Researcher: The binder covers a mostly helical surface of regulatory protein RecX from Cytophagales, where exposed hydrophobic side chains lie among polar and charged ones.

The target sequence is: MKSFLLKAAQFCVYQERTQQEVRDKLYSWGASTDEVEEVIAYLITENYLNESRFAKQFAGGKFRVKRWGRRKIRYELKGKGLSDRCIEEGMAEIPDDDYQEVILELIDKQREKLKSETNPLVRQKKMVDHLVNKGFEPDLVLDLIKKGRP

The starting minibinder, 71 residues long, is: MKLSFEELMAIAEPLVEQALKEGNREAFMEIMAKFLEYMMENGFSKEERDEFRELMQEYAKKLDELEEEKE

The two are predicted to dock like this:
């Protein structure tokens, strides 16, 4: 038991983890179901394991580094087994002003890339598709394309 | 005789700082495990346990940053 506690704490310090990741790792080390539940409870109580904190770091990192939109980040967090509450707490790490500024920057880049496309409907569709594919909301993208920079 | 939290951290911090300077994640993790084991055996307050955990997580992030910079 003490060995599992130490190894699991190290596993969580090395990198933020979901509960499922820790469960899977403990089983791979040969822990019984009772031992897994005891270790998980310890890690949560001692705050080595915190899915809200995981979501905040994930959302913030994917937005800042990969420039993912909120729809893609939510989708990925849901696939990792996080609750809707934890996901929304993580999404709060993305300030609305920063979010809109990234969309505007990406729009500007797309306009430059698409200068040779003379059909304005095709140009707009290509721009919207690019940003939607990165996870940005279609209605917000369209609104910002029409308004431009304030 | 039990070390105080301050005495424990005075021993731990130079060791983890050296591991950080060397980029030696394995040494860092071994040091962390030893100090965590001591704290588990000797009873420290919740606040002290939280402070230790936060410090170790901060150092782990610094190691990640160094690895990214080396590319």

How do they meet?

Modeller: Binder helix 2 runs along target L5, L6, Q10, V13 and Y14, while helix 3 reaches target V13 and the stretch from E46 to Y48. All structures and binding outcomes here are computed, not measured. Each variant changes the binder and is compared with the template, the best design so far.

Researcher: Binder E41 forms a salt bridge with target K2. What does E41L do?

Modeller: It is predicted to impair binding, and the binder's placement becomes uncertain. Leucine cannot pair with lysine's charge, which probably explains the loss.

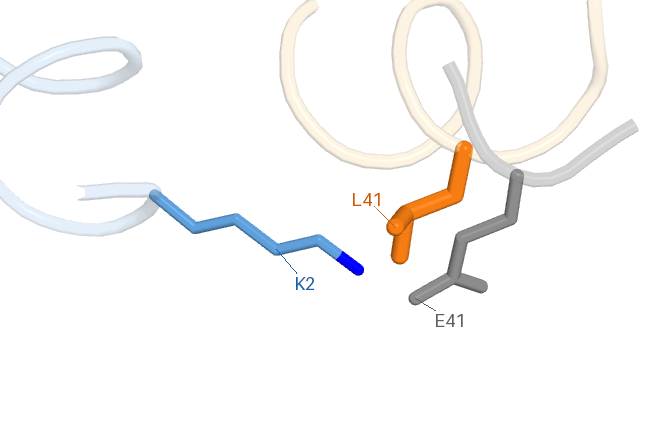
E41L is shown near target K2, with the old side chain gray, the new one orange and target residues blue. Each close-up shows one of several predicted models, with close polar atoms joined by dashes; only those that persist from model to model count as bonds in the text.

Researcher: Consider R25K+M29V+A33I+M40I. R25 and M29 touch target Y14, M29 and A33 touch target Q10, and M40 covers target L5 and L6.

Modeller: Predicted affinity decreases sharply, with no reliable docking arrangement. Side chains that branch near the backbone may fit this closely apposed helix poorly, but no single substitution can be blamed.

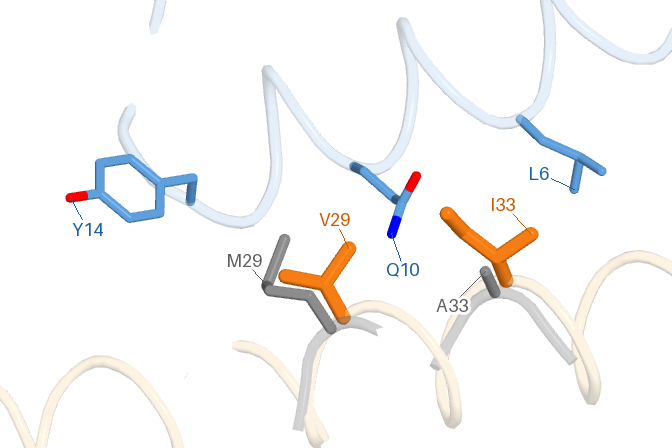
M29V and A33I are overlaid on the template pose, near target L6, Q10 and Y14.

Researcher: And R25G+R49H+F52I+R53W? On the target, R25 meets Y14, R49 pairs with E46, F52 grazes Y48, and binder R53 hydrogen-bonds to the E46 backbone.

Modeller: This is a far poorer predicted binder, lacking a dependable pose. Losing the arginines plausibly removes the long polar reach toward target E46.

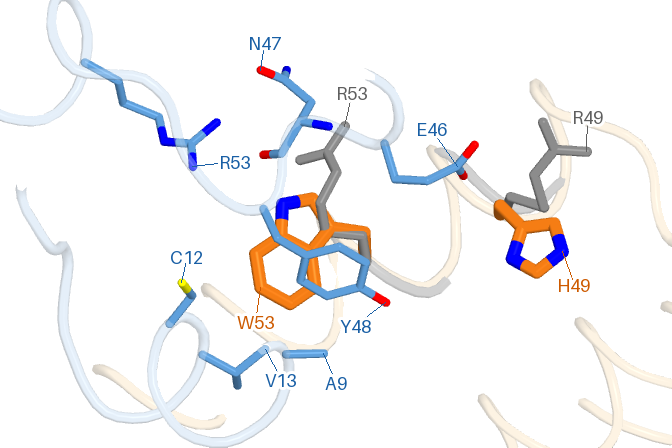
R53W and R49H are overlaid on the template pose, near target E46, N47 and Y48.

Researcher: R25E+M29S+A33L+E41M alters residues facing target Y14, Q10 and K2. How does it fare?

Modeller: The modelled interface deteriorates badly and no pose is trustworthy. Methionine, like leucine, cannot keep the salt bridge to target K2, and serine at 29 would offer less surface. Either could contribute.

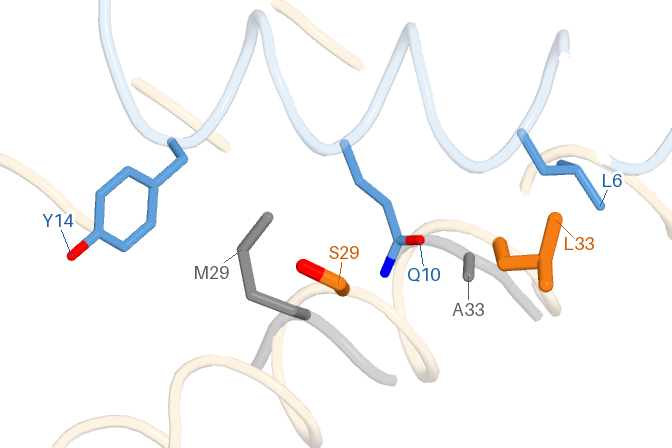
M29S and A33L are overlaid on the template pose, near target L6, Q10 and Y14.

Researcher: What about M29I+A33Y+L36M+Q57S? M29 and A33 flank target Q10, L36 rests against target L6, and binder Q57 against target V13.

Modeller: The set is predicted to destabilize the complex severely, leaving its geometry unresolved. Tyrosine may crowd the space alanine occupies, though the other substitutions could matter too.

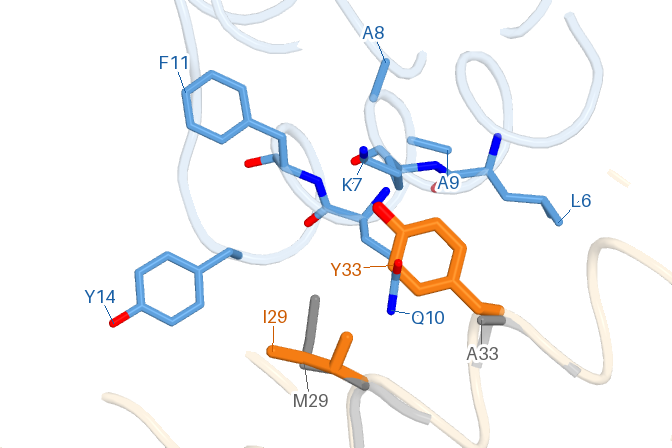
M29I and A33Y are overlaid on the template pose, near target L6, Q10 and Y14.

Researcher: Take F28R+L36S+K46A+R53H. F28 touches target V13, L36 touches target L6, K46 skims target T45 and E46, and binder R53 lies along target N47 and Y48.

Modeller: Predicted affinity falls steeply, and the binder finds no convincing position. Putting charged or polar groups opposite the target's valine and leucine is one likely cost.

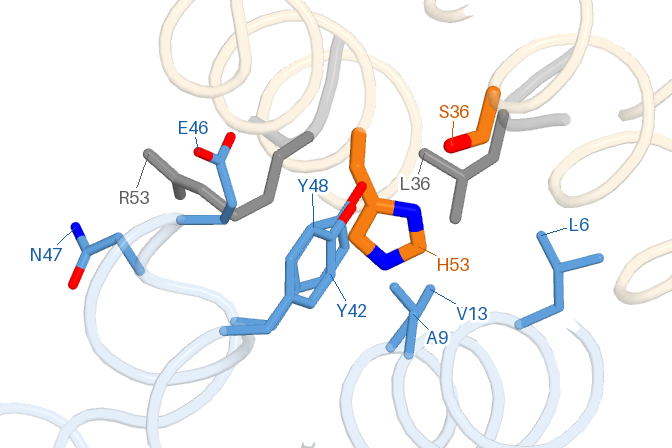
R53H and L36S are overlaid on the template pose, near target L6, V13, N47 and Y48.

Researcher: Binder D64 only brushes target Y14. What happens with D64E?

Modeller: The modelled interface improves, so this becomes the template. E64 makes no persistent target contact here, although binder R25 gains a hydrogen bond to the backbone of target Y14. Glutamate generally suits helices better than aspartate, so the benefit may be indirect.

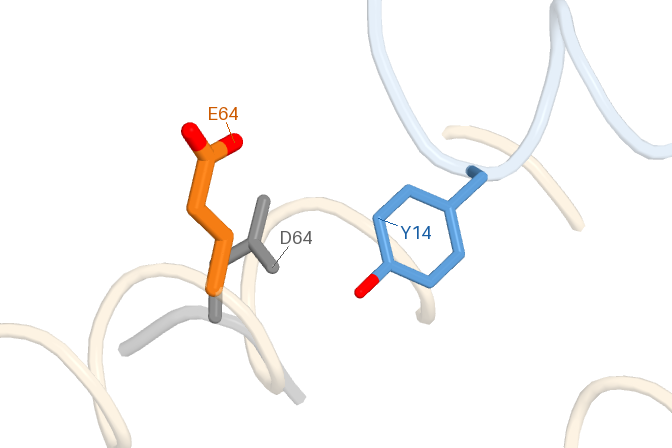
D64E is shown near target Y14.

Researcher: In A33S+M56V, the old alanine contacts target Q10 and the methionine grazes target V13. What follows?

Modeller: The pair is predicted to improve binding and is carried forward. The pose shifts: V56 settles against target V13, while S33 lightly touches target L6 and Q10. Binder F28 gains contact with target Y14, and L36 with target A9. R25 trades its packing and backbone bond with target Y14 for a side-chain hydrogen bond, and M32 leaves target V13. Compact side chains may let the helices seat better, but the two effects are not separated.

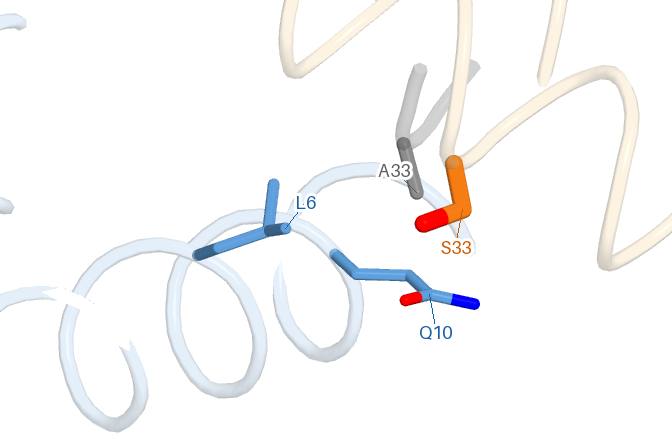
A33S is shown near target L6 and Q10.

Researcher: How about R25K+S45T? R25 hydrogen-bonds to target Y14, and loop residue S45 has no lasting target contact.

Modeller: Predicted affinity is essentially unchanged, and the template stays. K25 just brushes the tyrosine and T45 makes no stable contact, suggesting that the hydrogen bond is dispensable.

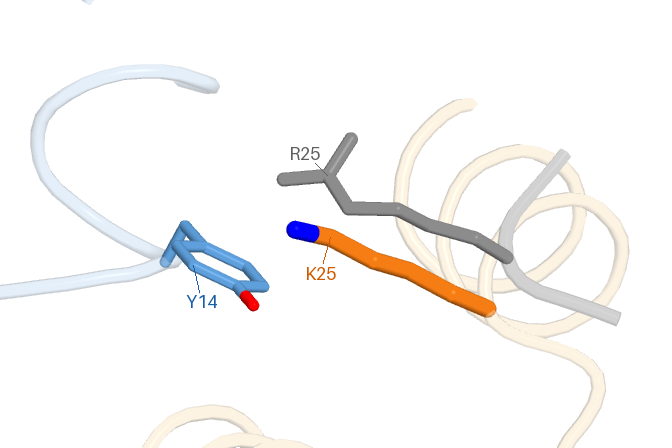
R25K is shown near target Y14.

Researcher: Binder R53 now forms a salt bridge with target E16, bonds to the target N47 backbone, and touches target V13 and the like-charged target R53. What does R53K give?

Modeller: A much poorer predicted binder, with no credible pose. Lysine keeps the charge, so charge alone seems insufficient. Arginine's broad guanidinium group can probably serve both polar partners at once.

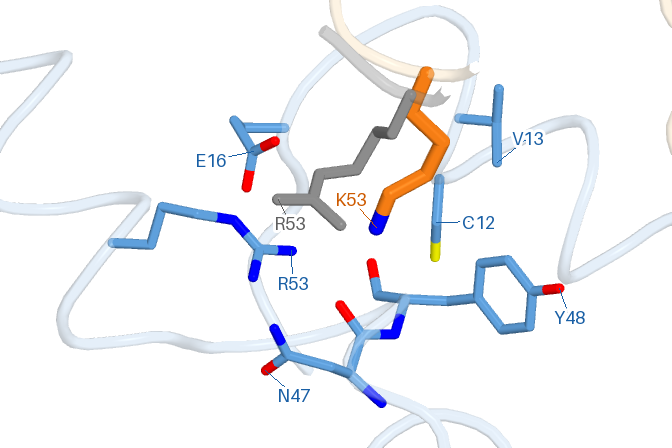
R53K is overlaid on the template pose, near target V13, E16, N47 and R53.

Researcher: Binder K46 leans against target N47. What about K46I?

Modeller: The modelled interface is about as good as before, and the template is retained. I46 only skims target T45 and N47, so this edge contact apparently contributes little.

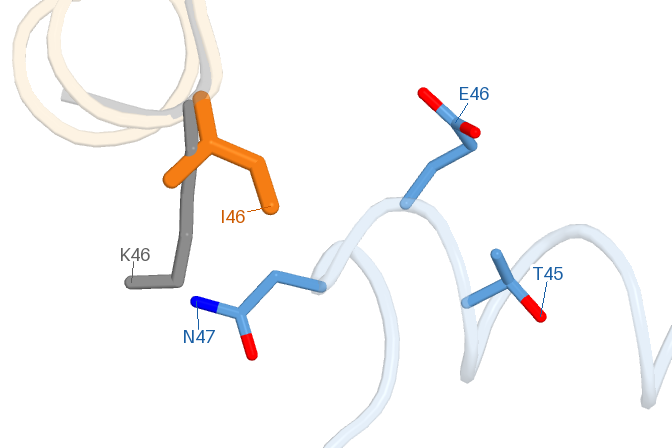
K46I is shown near target T45, E46 and N47.

Researcher: Consider R25Y+M29Q+Q57E+E64R. In this template R25, M29 and E64 all meet target Y14, while binder Q57 hydrogen-bonds to target E16 and the backbone of target C12 and V13.

Modeller: It is predicted to impair binding greatly, and docking becomes unreliable. Glutamate at 57 would lose the amide's hydrogen-bond donors and face another acid, a plausible cause alongside the changes around the tyrosine.

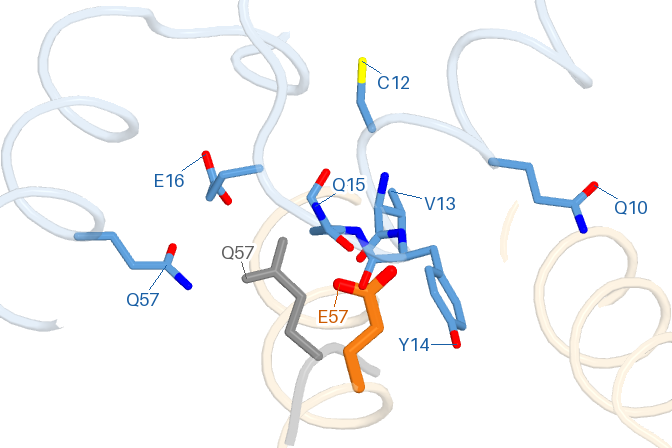
Q57E is overlaid on the template pose, near target C12, V13 and E16.

Researcher: And M29L+D50P+R53Y+V56A? On the target, M29 touches Y14, D50 hydrogen-bonds to N47, binder R53 links E16 with N47, and V56 covers V13.

Modeller: The modelled interface deteriorates drastically, with no well-supported pose. Proline may distort helix 3, and tyrosine cannot reproduce arginine's salt bridge.

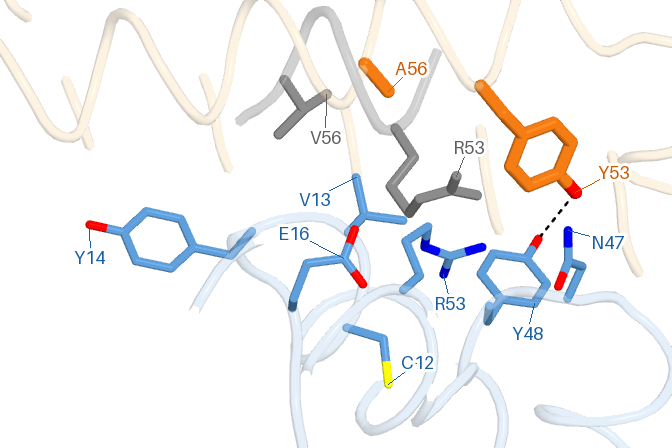
R53Y and V56A are shown near target V13, E16 and N47.

Researcher: Take R25K+M32S+K46I+E58K. R25 bonds to target Y14, M32 contacts target Q10, K46 contacts target N47, and E58 has no regular partner on the target.

Modeller: Predicted affinity increases, making this the template. K25, S32 and I46 touch the target only lightly and K58 still has no steady contact, but binder M29 regains contact with target Q10. Since R25K and K46I appear in earlier neutral variants, M32S or E58K may be responsible, though neither is isolated. The smaller serine perhaps makes room around target Q10.

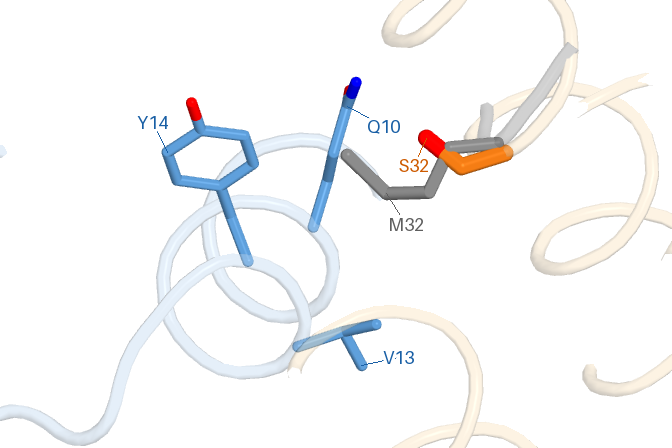
M32S is shown near target Q10, V13 and Y14.

Researcher: What of L36M+E37D+Q57R+E64L? L36 nestles among target L6, A9, Q10, V13 and Y48, and E37 touches target L6. Binder Q57 bonds to target C12, V13 and E16, and E64 to target Y14.

Modeller: These are predicted to destabilize the complex heavily, and no arrangement is dependable. Arginine may be too long for the glutamine's niche, and leucine at 64 cannot keep the side-chain hydrogen bond.

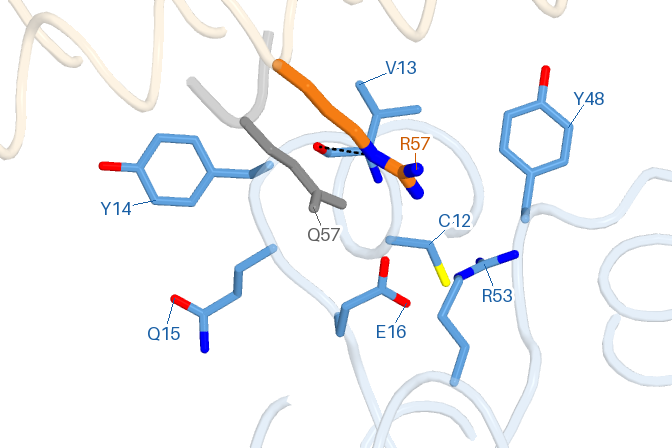
Q57R is shown near target C12, V13, Q15 and E16.

Researcher: M40 spans target L5, L6, A9 and Y42, whereas loop residue G43 has no steady target contact. How does M40I+G43K compare?

Modeller: It is an equivalent predicted binder, so the template stands. I40 lightly touches target L6, Y42 and Y48, and K43 finds no lasting partner. Looser hydrophobic contact seems sufficient here.

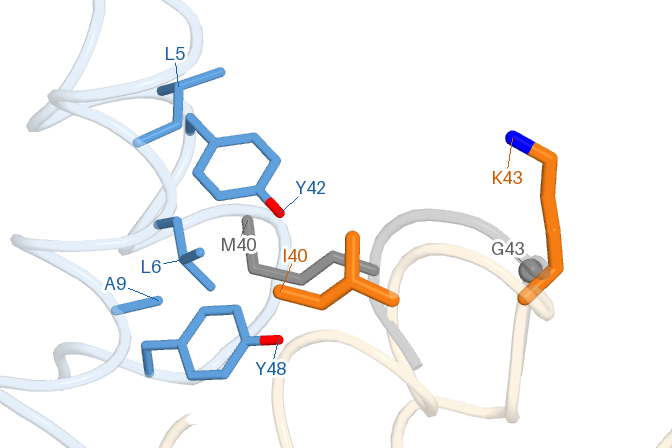
M40I and G43K are shown with target L5, L6, A9, Y42 and Y48.

Researcher: And M40I alone, replacing the same methionine over that hydrophobic patch?

Modeller: Predicted affinity again holds level, and the substitution is not kept. I40 makes the same light contacts, so G43K is unlikely to be masking a loss.

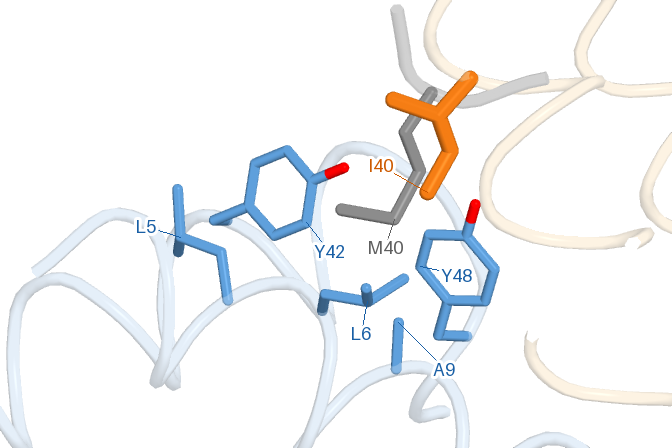
M40I is shown near target L5, L6, A9, Y42 and Y48.

Researcher: Consider F28W+E37Y+R53H+V56S. F28 lies against target Y14, E37 against target L6 and V56 against target V13, while binder R53 joins target E16 and N47.

Modeller: The variant is predicted to impair binding severely, leaving the pose in doubt. Histidine lacks arginine's reach and serine offers less hydrophobic cover, though the larger aromatics might also interfere.

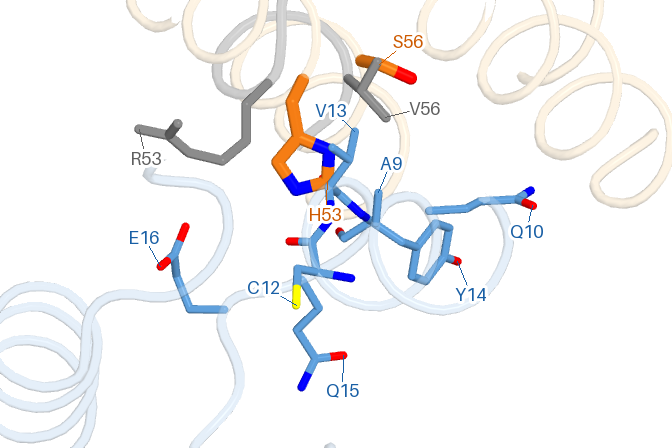
R53H and V56S are overlaid on the template pose, near target V13, Y14 and E16.

Researcher: What about F28Y+M40L+R49I+A60L? F28 and A60 touch target Y14, M40 covers target L5, L6, A9 and Y42, and R49 pairs with target E46.

Modeller: Predicted affinity drops greatly, with no reliable placement. Isoleucine forfeits the salt bridge, and leucine at 60 may crowd target Y14, but their shares are unknown.

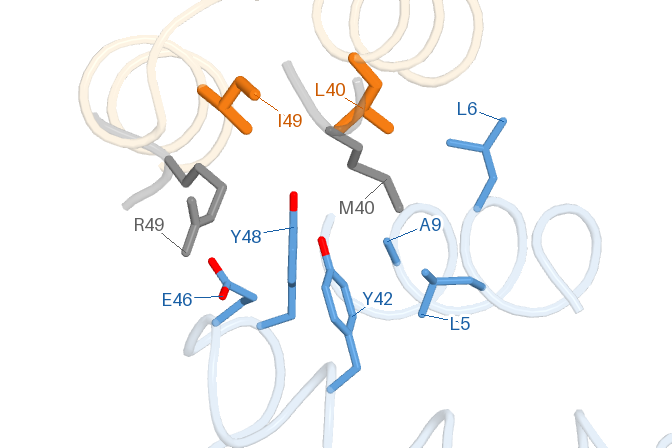
M40L and R49I are shown near target L5, L6, A9, Y42 and E46.

Researcher: Which design is best overall?

Modeller: The one carrying R25K+M32S+A33S+K46I+M56V+E58K+D64E. It is a far better predicted binder than the start, with a confidently modelled interface in which S33 also hydrogen-bonds to target Q10.

Its sequence is: MKLSFEELMAIAEPLVEQALKEGNKEAFMEISSKFLEYMMENGFSIEERDEFRELVQKYAKKLEELEEEKE

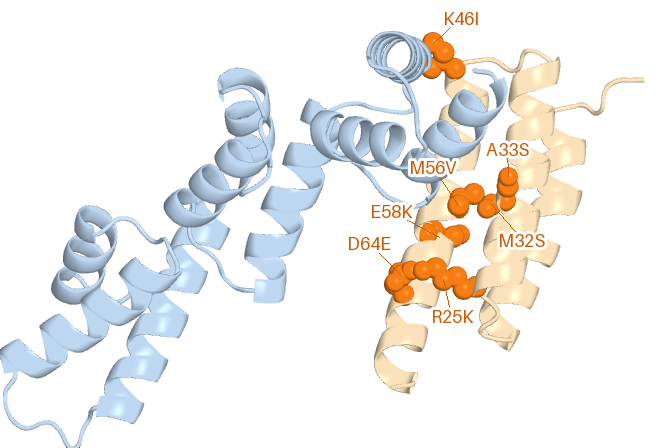
The final complex shows the target in pale blue, the binder in pale orange and side chains differing from the start as orange spheres.

Researcher: What does this target want from a binder?

Modeller: The predictions favor hydrophobic cover held in place by specific polar contacts. Binder L36 and M40 cover the patch around target L6 and A9, F52 and V56 meet target V13, and F28, M29 and a small A60 surround target Y14. Serines at 32 and 33 fit beside target Q10, and glutamate at 64 can bond to target Y14.

The clearest requirement is arginine at binder 53, linking target E16 and N47, where even lysine is predicted to bind far worse. The predictions also favor glutamine at 57 for the target backbone and E16, and arginine at 49 for target E46, although those positions change only in combinations. Binder 25 tolerates lysine, and 40 and 46 tolerate isoleucine. They disfavor losing the acid at 41, at least in the starting design, and, less certainly, bulky residues at 33 or 60, polar ones at 28 or 36, and proline within helix 3.